Reshaping a nanobody against sporulation protein YqfC

A protein surface made mostly of beta strands poses a mixed chemical problem. The site considered here, on sporulation protein YqfC from Bacillota, combines tyrosine rings and isoleucines, which favor nonpolar company, with backbone groups and polar side chains that need hydrogen-bond partners. A binder has to satisfy both in a small space. Every structure and outcome below was predicted by computer, and none was measured.

The target sequence was: MKKRGIFSSELKENVVKAFELPPDLAYGSVLLSITGQNELLIENYRGILEYKDEHIRIQAKDCRILVVGKRLQIEYYTNEEMKIKGLIEQIIYEN

The starting nanobody was: DVQLVESGGGLVQPGGSLRLSCAASESIFSGAAMAWYRQGPGEQRELVAVINSDGYPLYADSVKGRFTISRDNAKNMVYLLMSNLRPEDTAVYYCNRLNGGPWGQGTQVTVSS

Co-folded model of the target and the binder:
């Protein structure tokens, strides 16, 4: 979720920047939510680097996420989240 | 009728451009993320680009900045504009849903001097 900093227009932006996160924090840390061994929700991803039924590699802000398994598919994605289903065997952070 | 028809391939010199088209039945296209895949000689089919039903595109690293995927939801069409083509882009190109479906015949793209 993106948040606007407080330093737009001289007064309004200054007040907003004092009390709100900078806009670039809307591209914050990747969040992973795992349900059993079959479902992975990824939030704050930036792109797909590799998409195969045994390997899905996802670009995030400070890392890459490699999902290893069988019959992996991206069920859906939006600009903010992506859902991967299949048999998940490993989730590996790559730098 | 479950049908995918790819077109627009051909022979082009390195640095050239082509625009691929995919006509899909409504049953395949409606509400789906649509993708272009390619399969080079002796290789497995790989994802090239995808565009979700809201029009958000994602690209393989090998084609970022050179290829543009788009869709026309009123016509059930998906397109791939390929620019600055290289010999390694030589492949049969297929369109389909991101998460599977029947395959069409594909359209051959050959990049050769």
């Amino acid at each position: 979720m993106k948040k606007r900093g407080i330093f737009s227009s001289e007064l309004k932006e200054n007040v907003v920047k004092a009390f709100e996160l900078p806009p670039d924090l809307a591209y914050g840390s990747v969040l992973l939510s795992i349900t059993g061994q079959n479902e992975l929700l990824i939030e704050n991803y930036r792109g797909i680097l590799e998409y195969k039924d045994e390997h899905i590699r996802i670009q995030a802000k400070d890392c890459r996420i490699l999902v290893v398994g069988k019959r992996l598919q991206i069920e859906y994605y939006t600009n903010e989240e992506m859902k991967i289903k299949g048999l998940i065997e490993q989730i590996i952070y790559e730098n | 009728d479950v049908q995918l028809v790819e077109s627009g391939g051909g022979l082009v010199q390195p640095g050239g451009s082509l625009r691929l088209s995919c006509a899909a039945s409504e049953s395949i296209f409606s509400g789906a993320a649509m993708a272009w895949y390619r399969q080079g000689p002796g290789e497995q089919r790989e994802l090239v680009a995808v565009i979700n039903s809201d029009g958000y595109p994602l690209y393989a690293d090998s084609v970022k900045g050179r290829f543009t995927i788009s869709r026309d939801n009123a016509k059930n069409m998906v397109y791939l504009l390929m620019s600055n083509l290289r010999p390694e882009d030589t492949a049969v190109y297929y369109c389909n849903r991101l998460n599977g479906g029947p395959w069409g015949q594909g359209t051959q793209v050959t990049v050769s001097s």

Residues are numbered sequentially along each chain, without an antibody numbering scheme. In the starting model, the binder's CDR2 loop gathered around target Tyr77, framework residue Leu47 rested against target Tyr51, and CDR3 reached target Tyr51, Gln73, Ile74 and Tyr77. Each round applied mutations to the best binder so far, called the template.

Round 1 tried Tyr56Thr/Pro57Gly in CDR2. Tyr56 lay against target Tyr77 and Asn79 and hydrogen-bonded to Tyr77 through its backbone, while Pro57 only grazed that residue. The variant came out far behind in the prediction, with no reliable placement on the target. Removing a ring while loosening the backbone may have left this version of the loop poorly supported.

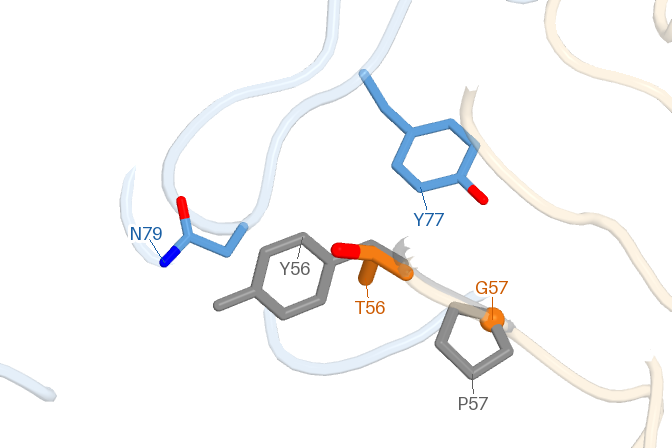
Tyr56Thr/Pro57Gly is overlaid on the template's pose near target Tyr77 and Asn79, with old side chains gray, new ones orange and target residues blue. In every panel, a dashed line is a polar contact in that particular model; the text goes by what most predictions agree on, which may be fewer bonds.

Round 2 made the single CDR2 mutation Val50Met. Valine touched target Tyr77 and formed a backbone hydrogen bond to it. The variant scored above the starting design and became the template. Met50 contacted target Ile48 as well as Tyr77, suggesting that its longer, flexible chain filled nonpolar space beyond valine's reach. Binder Asn99 gained a hydrogen bond to target Tyr51, although positions 50, 98 and 99 lost their backbone bonds.

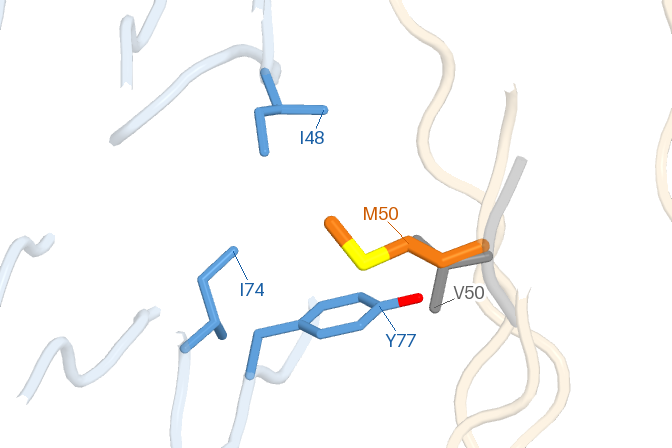
Val50Met is shown with target Ile48, Ile74 and Tyr77.

Round 3 combined Met50Asn/Ile51Leu/Leu98Lys. Met50 bridged target Ile48 and Tyr77, Ile51 brushed Tyr77, and Leu98 in CDR3 sat against target Tyr51 and Ile74. This design scored far below the template, and its position was uncertain. Putting an amide and a charge against nonpolar surfaces was a plausible cause.

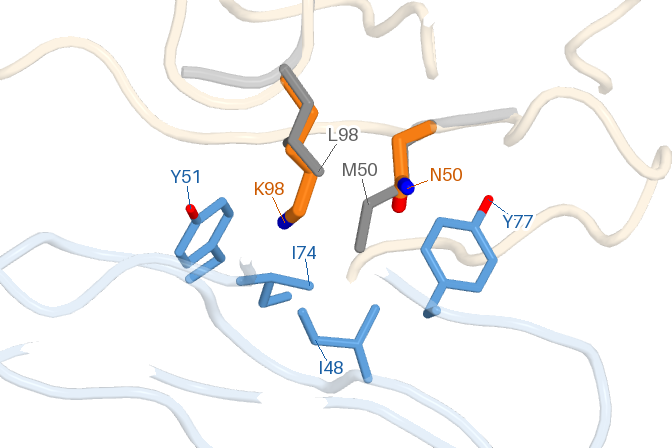
Leu98Lys and Met50Asn are overlaid on the template's pose beside target Ile48, Tyr51, Ile74 and Tyr77.

Round 4 introduced Gly31Ser/Asn52Ser/Tyr56Arg. Gly31 in CDR1 had no consistent contact, Asn52 hydrogen-bonded with target Tyr77, including its backbone, and Tyr56 covered target Tyr77 and Asn79. The prediction put the variant far behind and gave it no dependable binding mode. Serine may have been too short to replace the amide, though the other mutations could also have contributed.

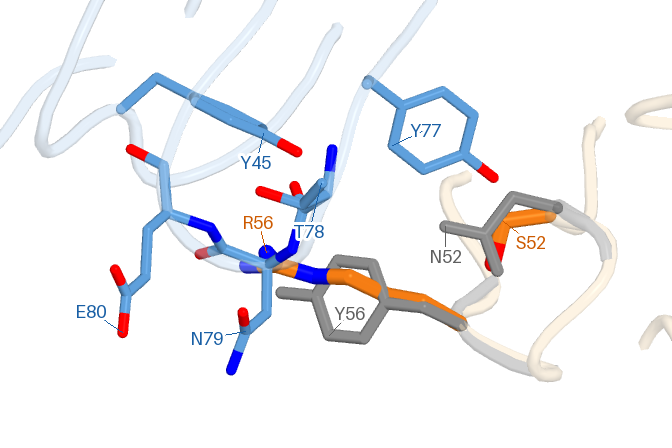
Tyr56Arg and Asn52Ser are superimposed on the template's pose near target Tyr77, Thr78 and Asn79.

Round 5 tested Ala32Gln/Met50Val/Tyr56Arg. Ala32 made no lasting contact, while Met50 and Tyr56 both met target Tyr77. The result scored far below the template, with no convincing complex. Valine presumably gave up methionine's extra reach, and arginine may have fitted poorly in place of the ring.

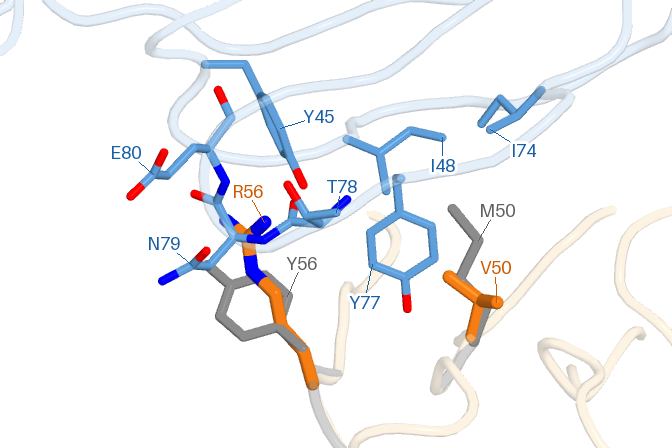
Tyr56Arg and Met50Val are placed on the template's pose with target Ile48, Tyr77 and Asn79.

Round 6 paired Ala33Leu/Asn52Trp. Ala33 in CDR1 just reached target Tyr77, to which Asn52 was hydrogen-bonded. The pair came out far behind in the prediction and could not be placed with confidence. Two larger side chains may have crowded that tyrosine while sacrificing the amide's bonding.

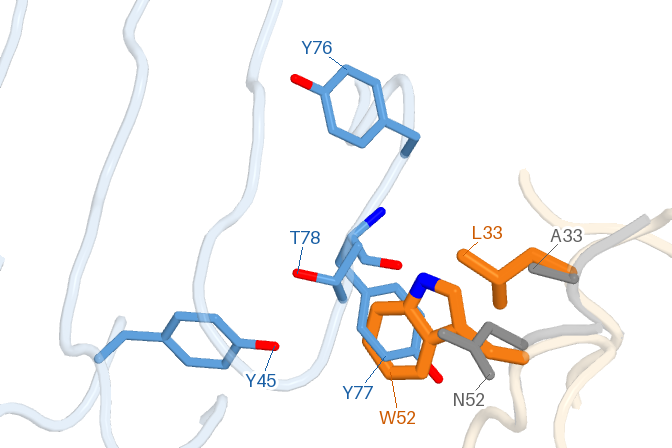
Asn52Trp/Ala33Leu is overlaid on the template's pose beside target Tyr76, Tyr77 and Thr78.

Round 7 made only Tyr56Trp, replacing the ring that lay against target Tyr77 and Asn79. It scored below the template. Trp56 kept both contacts and the backbone hydrogen bond to Tyr77, so the contacts did not explain the decline. The larger ring apparently offered nothing extra.

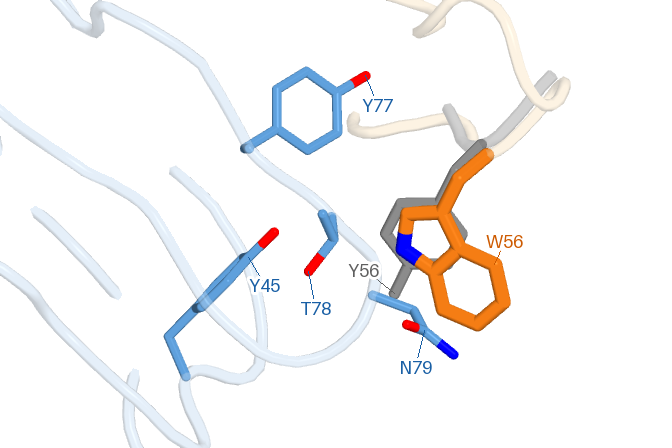
Tyr56Trp is shown with target Tyr45, Tyr77, Thr78 and Asn79.

Round 8 brought together Asn52Trp/Tyr56Lys/Asn99Ser. Asn52 and Tyr56 flanked target Tyr77, while Asn99 touched target Gln73 and hydrogen-bonded to target Tyr51 and the Ile74 backbone. The variant fell far behind in the prediction, without a settled orientation. Losing both amides may have weakened the polar contacts of CDR2 and CDR3 at once.

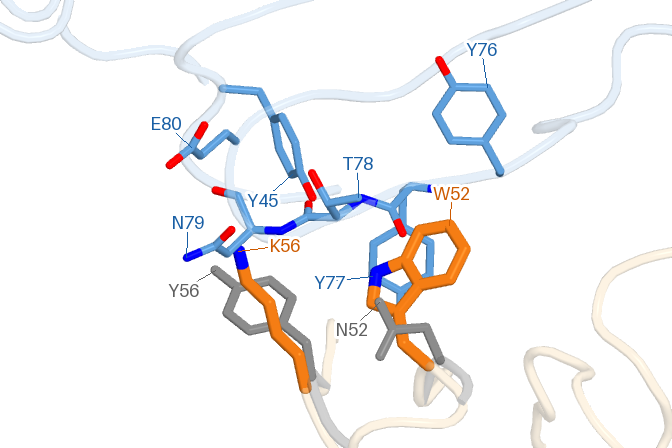
Asn52Trp and Tyr56Lys are superimposed on the template's pose near target Tyr77, Thr78 and Asn79.

Round 9 tried Tyr56Phe/Leu98Phe/Asn99Asp. Tyr56 met target Tyr77 and Asn79, Leu98 met target Tyr51 and Ile74, and Asn99 bonded to that last pair. The design scored far below the template and yielded no trustworthy complex. Aspartate resembles asparagine in shape but cannot normally donate a side-chain hydrogen bond, which was one possible explanation.

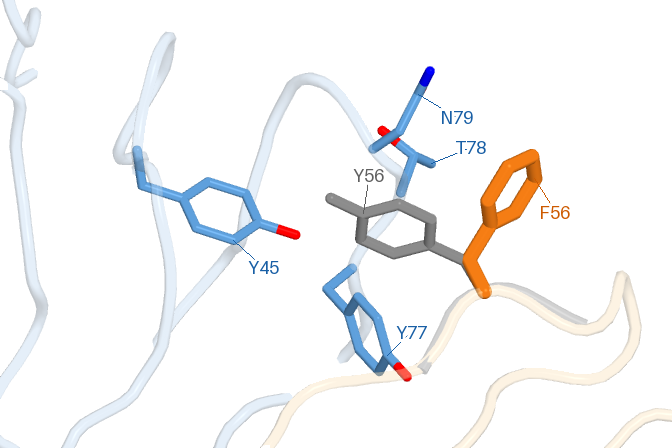
Tyr56Phe is overlaid on the template's pose with target Tyr45, Tyr77 and Asn79.

Round 10 applied Ile51Leu/Leu58Asp/Tyr59Asn within CDR2. Leu58 nestled among target Tyr45, Ile48 and Tyr77, whereas Ile51 and Tyr59 only skimmed Tyr77 and Ile48, respectively. The variant came out far behind in the prediction, its placement unresolved. Burying a carboxylate in that nonpolar patch would probably have been costly.

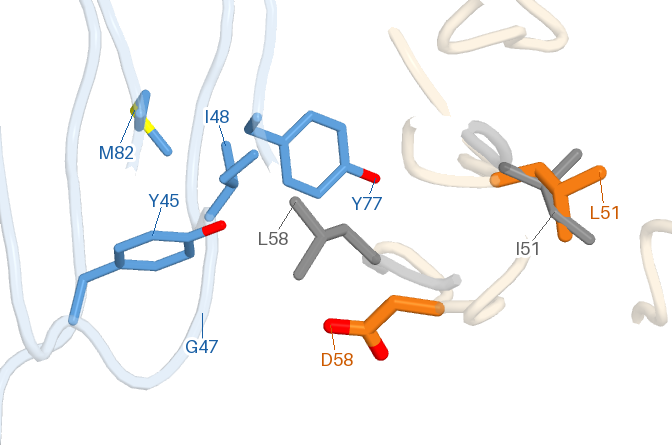
Leu58Asp and Ile51Leu are shown near target Tyr45, Ile48 and Tyr77.

Round 11 used Asn52Gly/Tyr59Arg, changing a hydrogen-bond partner of target Tyr77 and a residue at the edge of target Ile48. It scored far below the template, with no clear binding geometry. Every replacement of Asn52 had now accompanied a large decline, which suggested that the amide mattered, although it was never changed alone.

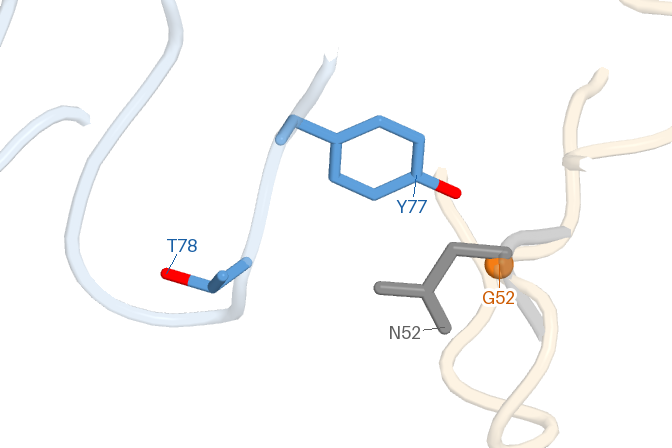
Asn52Gly is placed on the template's pose beside target Tyr77 and Thr78.

Round 12 introduced Asp54Glu/Tyr56Thr/Leu58Tyr in CDR2. Asp54 had no steady partner, Tyr56 lay over target Tyr77 and Asn79, and Leu58 touched target Tyr45, Ile48 and Tyr77. The combination came out ahead in the prediction and became the template. Glu54 reached the backbone of target Asn79, and binder Thr56 and Asn52 also hydrogen-bonded to that residue, though Asn52 lost its bond to the Tyr77 backbone. Tyr58 lay along target Ile48, Glu50 and Tyr51, bonding to the Tyr51 backbone. The loop seemed to benefit from a polar cluster at one end and a ring at the other, but no single mutation could be credited.

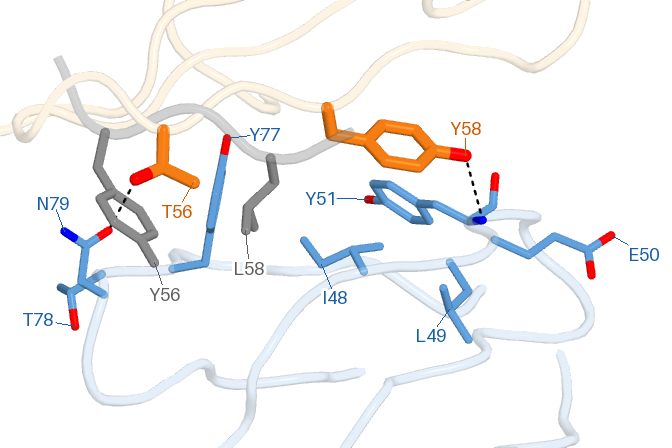
Leu58Tyr and Tyr56Thr are shown with target Ile48, Glu50, Tyr51, Tyr77 and Asn79.

Round 13 tested Leu98Thr alone, at a residue that now touched target Ile74. It scored far below the template. Thr98 hydrogen-bonded to target Tyr51 and the Ile74 backbone, but binder Asn52 and Glu54 each lost an interaction with target Asn79. The new bonds apparently did not repay the loss of leucine's nonpolar bulk and the rearrangement elsewhere.

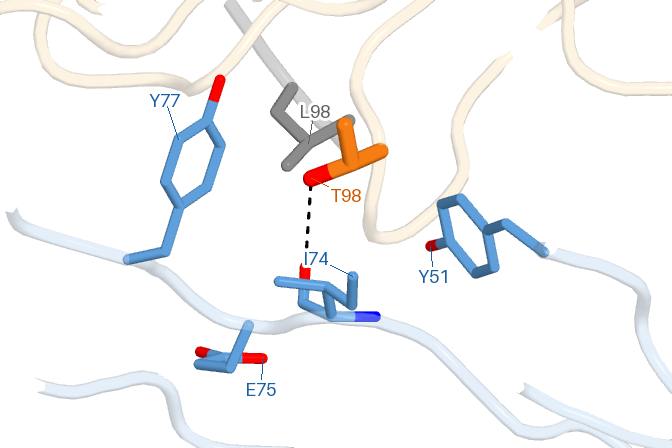
Leu98Thr is shown with target Tyr51, Ile74, Glu75 and Tyr77.

Round 14 combined Glu54Pro/Tyr58Arg/Asn99Asp. These residues had hydrogen-bonded to the target backbone at Asn79, Tyr51 and Ile74, respectively. The prediction left the variant far behind and without a credible position. Disturbing all these attachment points together was probably too much, though their separate costs were unknown.

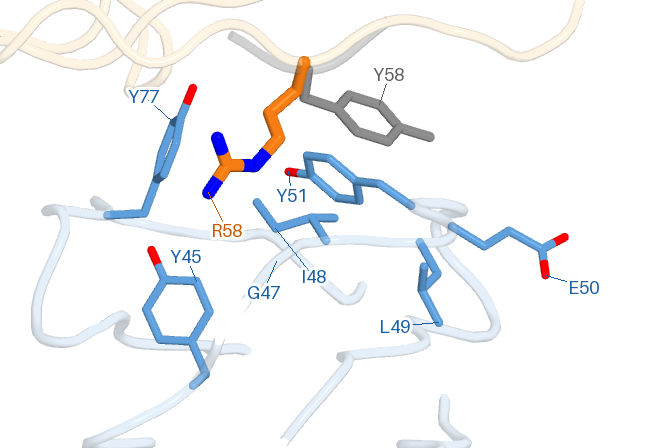
Tyr58Arg is overlaid on the template's pose near target Ile48, Glu50 and Tyr51.

Round 15 made the single mutation Glu54Thr, where glutamate touched target Asn79 and bonded to its backbone. The variant scored far below the template, and its docking was uncertain. Threonine is shorter, branched and uncharged, so it probably could not maintain a contact on which this template relied.

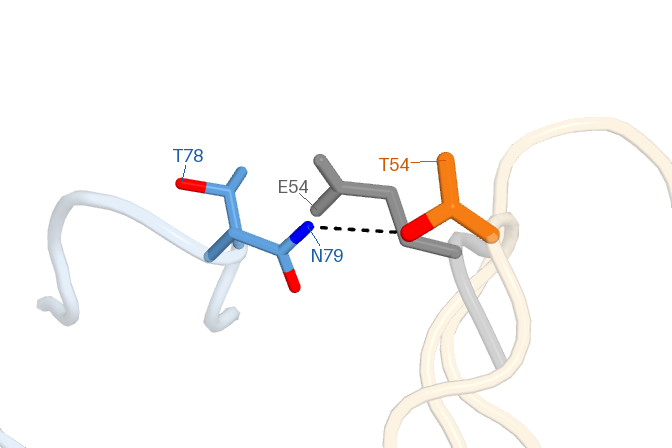
Glu54Thr is shown beside target Thr78 and Asn79.

Round 16 paired Ala33Asn/Pro57Gly. Ala33 now rested against target Tyr77, and Pro57 grazed it. The pair came out ahead in the prediction and became the template. Asn33 kept the contact and added a hydrogen bond to the Tyr77 backbone, while Gly57 remained peripheral. The binder shifted, moving its Tyr58 from target Glu50 and Tyr51 toward Gly47 and Tyr77, with a bond to the Ile48 backbone. The new amide, the freer loop or both may have helped. Thr56 and Gly57, which had fared poorly together in round 1, were now both present, a sign that their value depended on their neighbors.

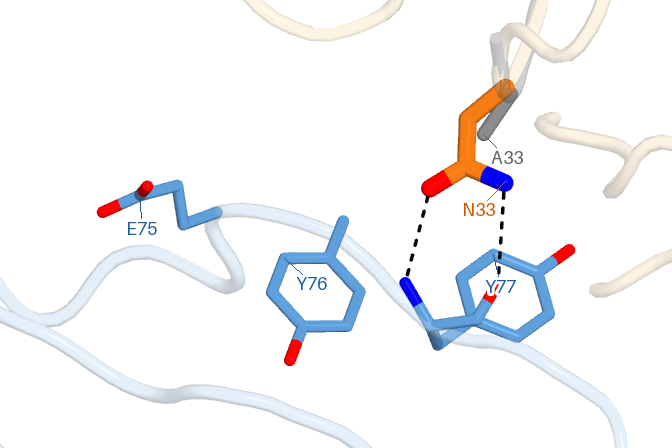
Ala33Asn is shown with target Glu75, Tyr76 and Tyr77.

Round 17 tried Glu54Thr/Leu98Asn. Glu54 bonded to the backbone and side chain of target Asn79, while Leu98 only brushed target Ile74 and Glu75. The design scored far below the template and lacked a reliable placement. Both mutations echoed earlier losses, and either could have been responsible.

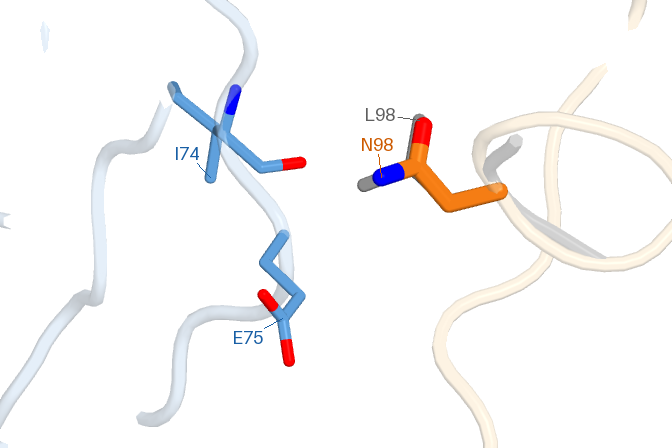
Leu98Asn is superimposed on the template's pose beside target Ile74 and Glu75.

Round 18 made Met50Leu. Methionine now lay against target Tyr51 and Tyr77, with a backbone hydrogen bond to the latter. The variant came out far behind in the prediction, and no well-defined complex emerged. Since leucine is also nonpolar and similar in size, methionine's advantage probably lay in its slender, unbranched shape.

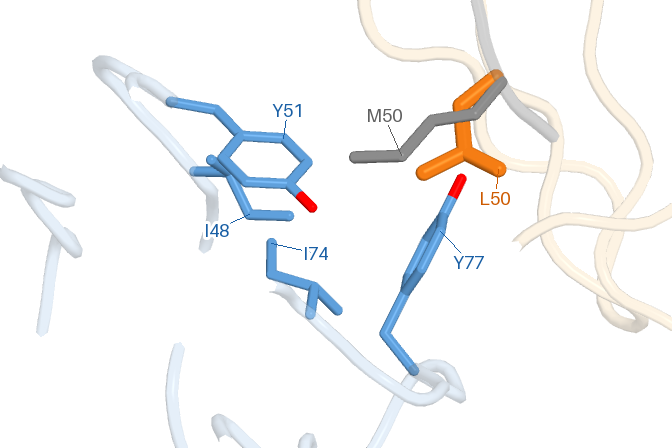
Met50Leu is overlaid on the template's pose with target Ile48, Tyr51, Ile74 and Tyr77.

Round 19 restored an original residue with Thr56Tyr. Threonine hydrogen-bonded to target Asn79 and, through its backbone, to target Tyr77. The reversion scored below the template. Tyr56 touched target Ile48 and Tyr77 and bonded to the Ile48 backbone, while the binder shifted and its Tyr58 returned to target Glu50 and Tyr51. The two rings seemed to compete for one spot, at the cost of threonine's bond to Asn79.

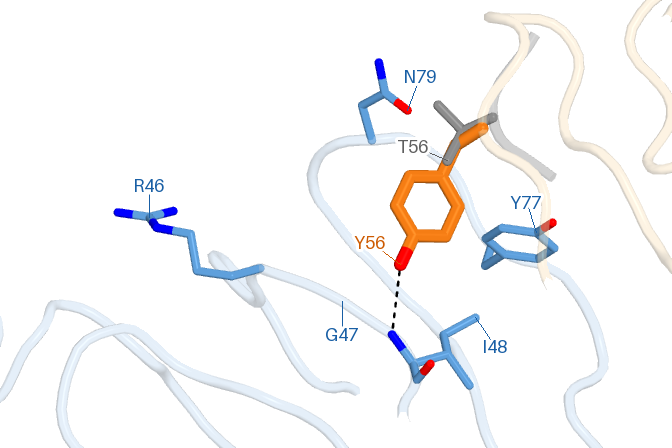
Thr56Tyr is shown with target Gly47, Ile48, Tyr77 and Asn79.

The best design overall was the round 16 template, carrying Ala33Asn/Val50Met/Asp54Glu/Tyr56Thr/Pro57Gly/Leu58Tyr. It scored far above the starting nanobody, and its interface was predicted with confidence.

Its sequence was: DVQLVESGGGLVQPGGSLRLSCAASESIFSGANMAWYRQGPGEQRELVAMINSEGTGYYADSVKGRFTISRDNAKNMVYLLMSNLRPEDTAVYYCNRLNGGPWGQGTQVTVSS

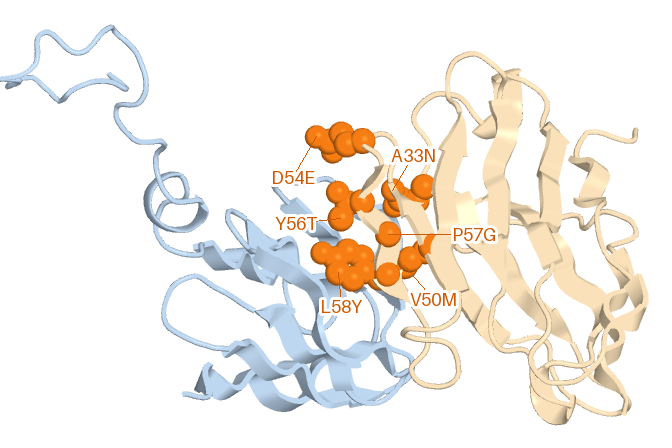
The final complex is shown with the target pale blue, the binder pale orange and the side chains that differ from the start as orange spheres.

The predictions favored a binder that surrounded target Tyr77 and supplied polar partners to target Asn79. Around Tyr77, that meant a flexible nonpolar methionine at binder position 50, a tyrosine at 58 that also reached the target Ile48 backbone, and compact amides at 33 and 52. At Asn79, it meant the long reach of binder Glu54 together with Asn52 and the small hydroxyl side chain of Thr56. On the flanks, binder Leu47 covered target Tyr51, Asp61 formed a salt bridge with target Lys52, and Asn99 bonded to the target Ile74 backbone, while leucine remained preferred at 98 despite its light contact.

Single mutations argued against branched side chains at 50, threonine at 54 or 98, and a large ring at 56 once Tyr58 was in place. Combined mutations suggested, less firmly, avoiding charges at 56, 58 and 98 and leaving Asn52 and Asn99 intact. Overall, the models favored side chains sized to fit around the target's rings while still reaching its backbone.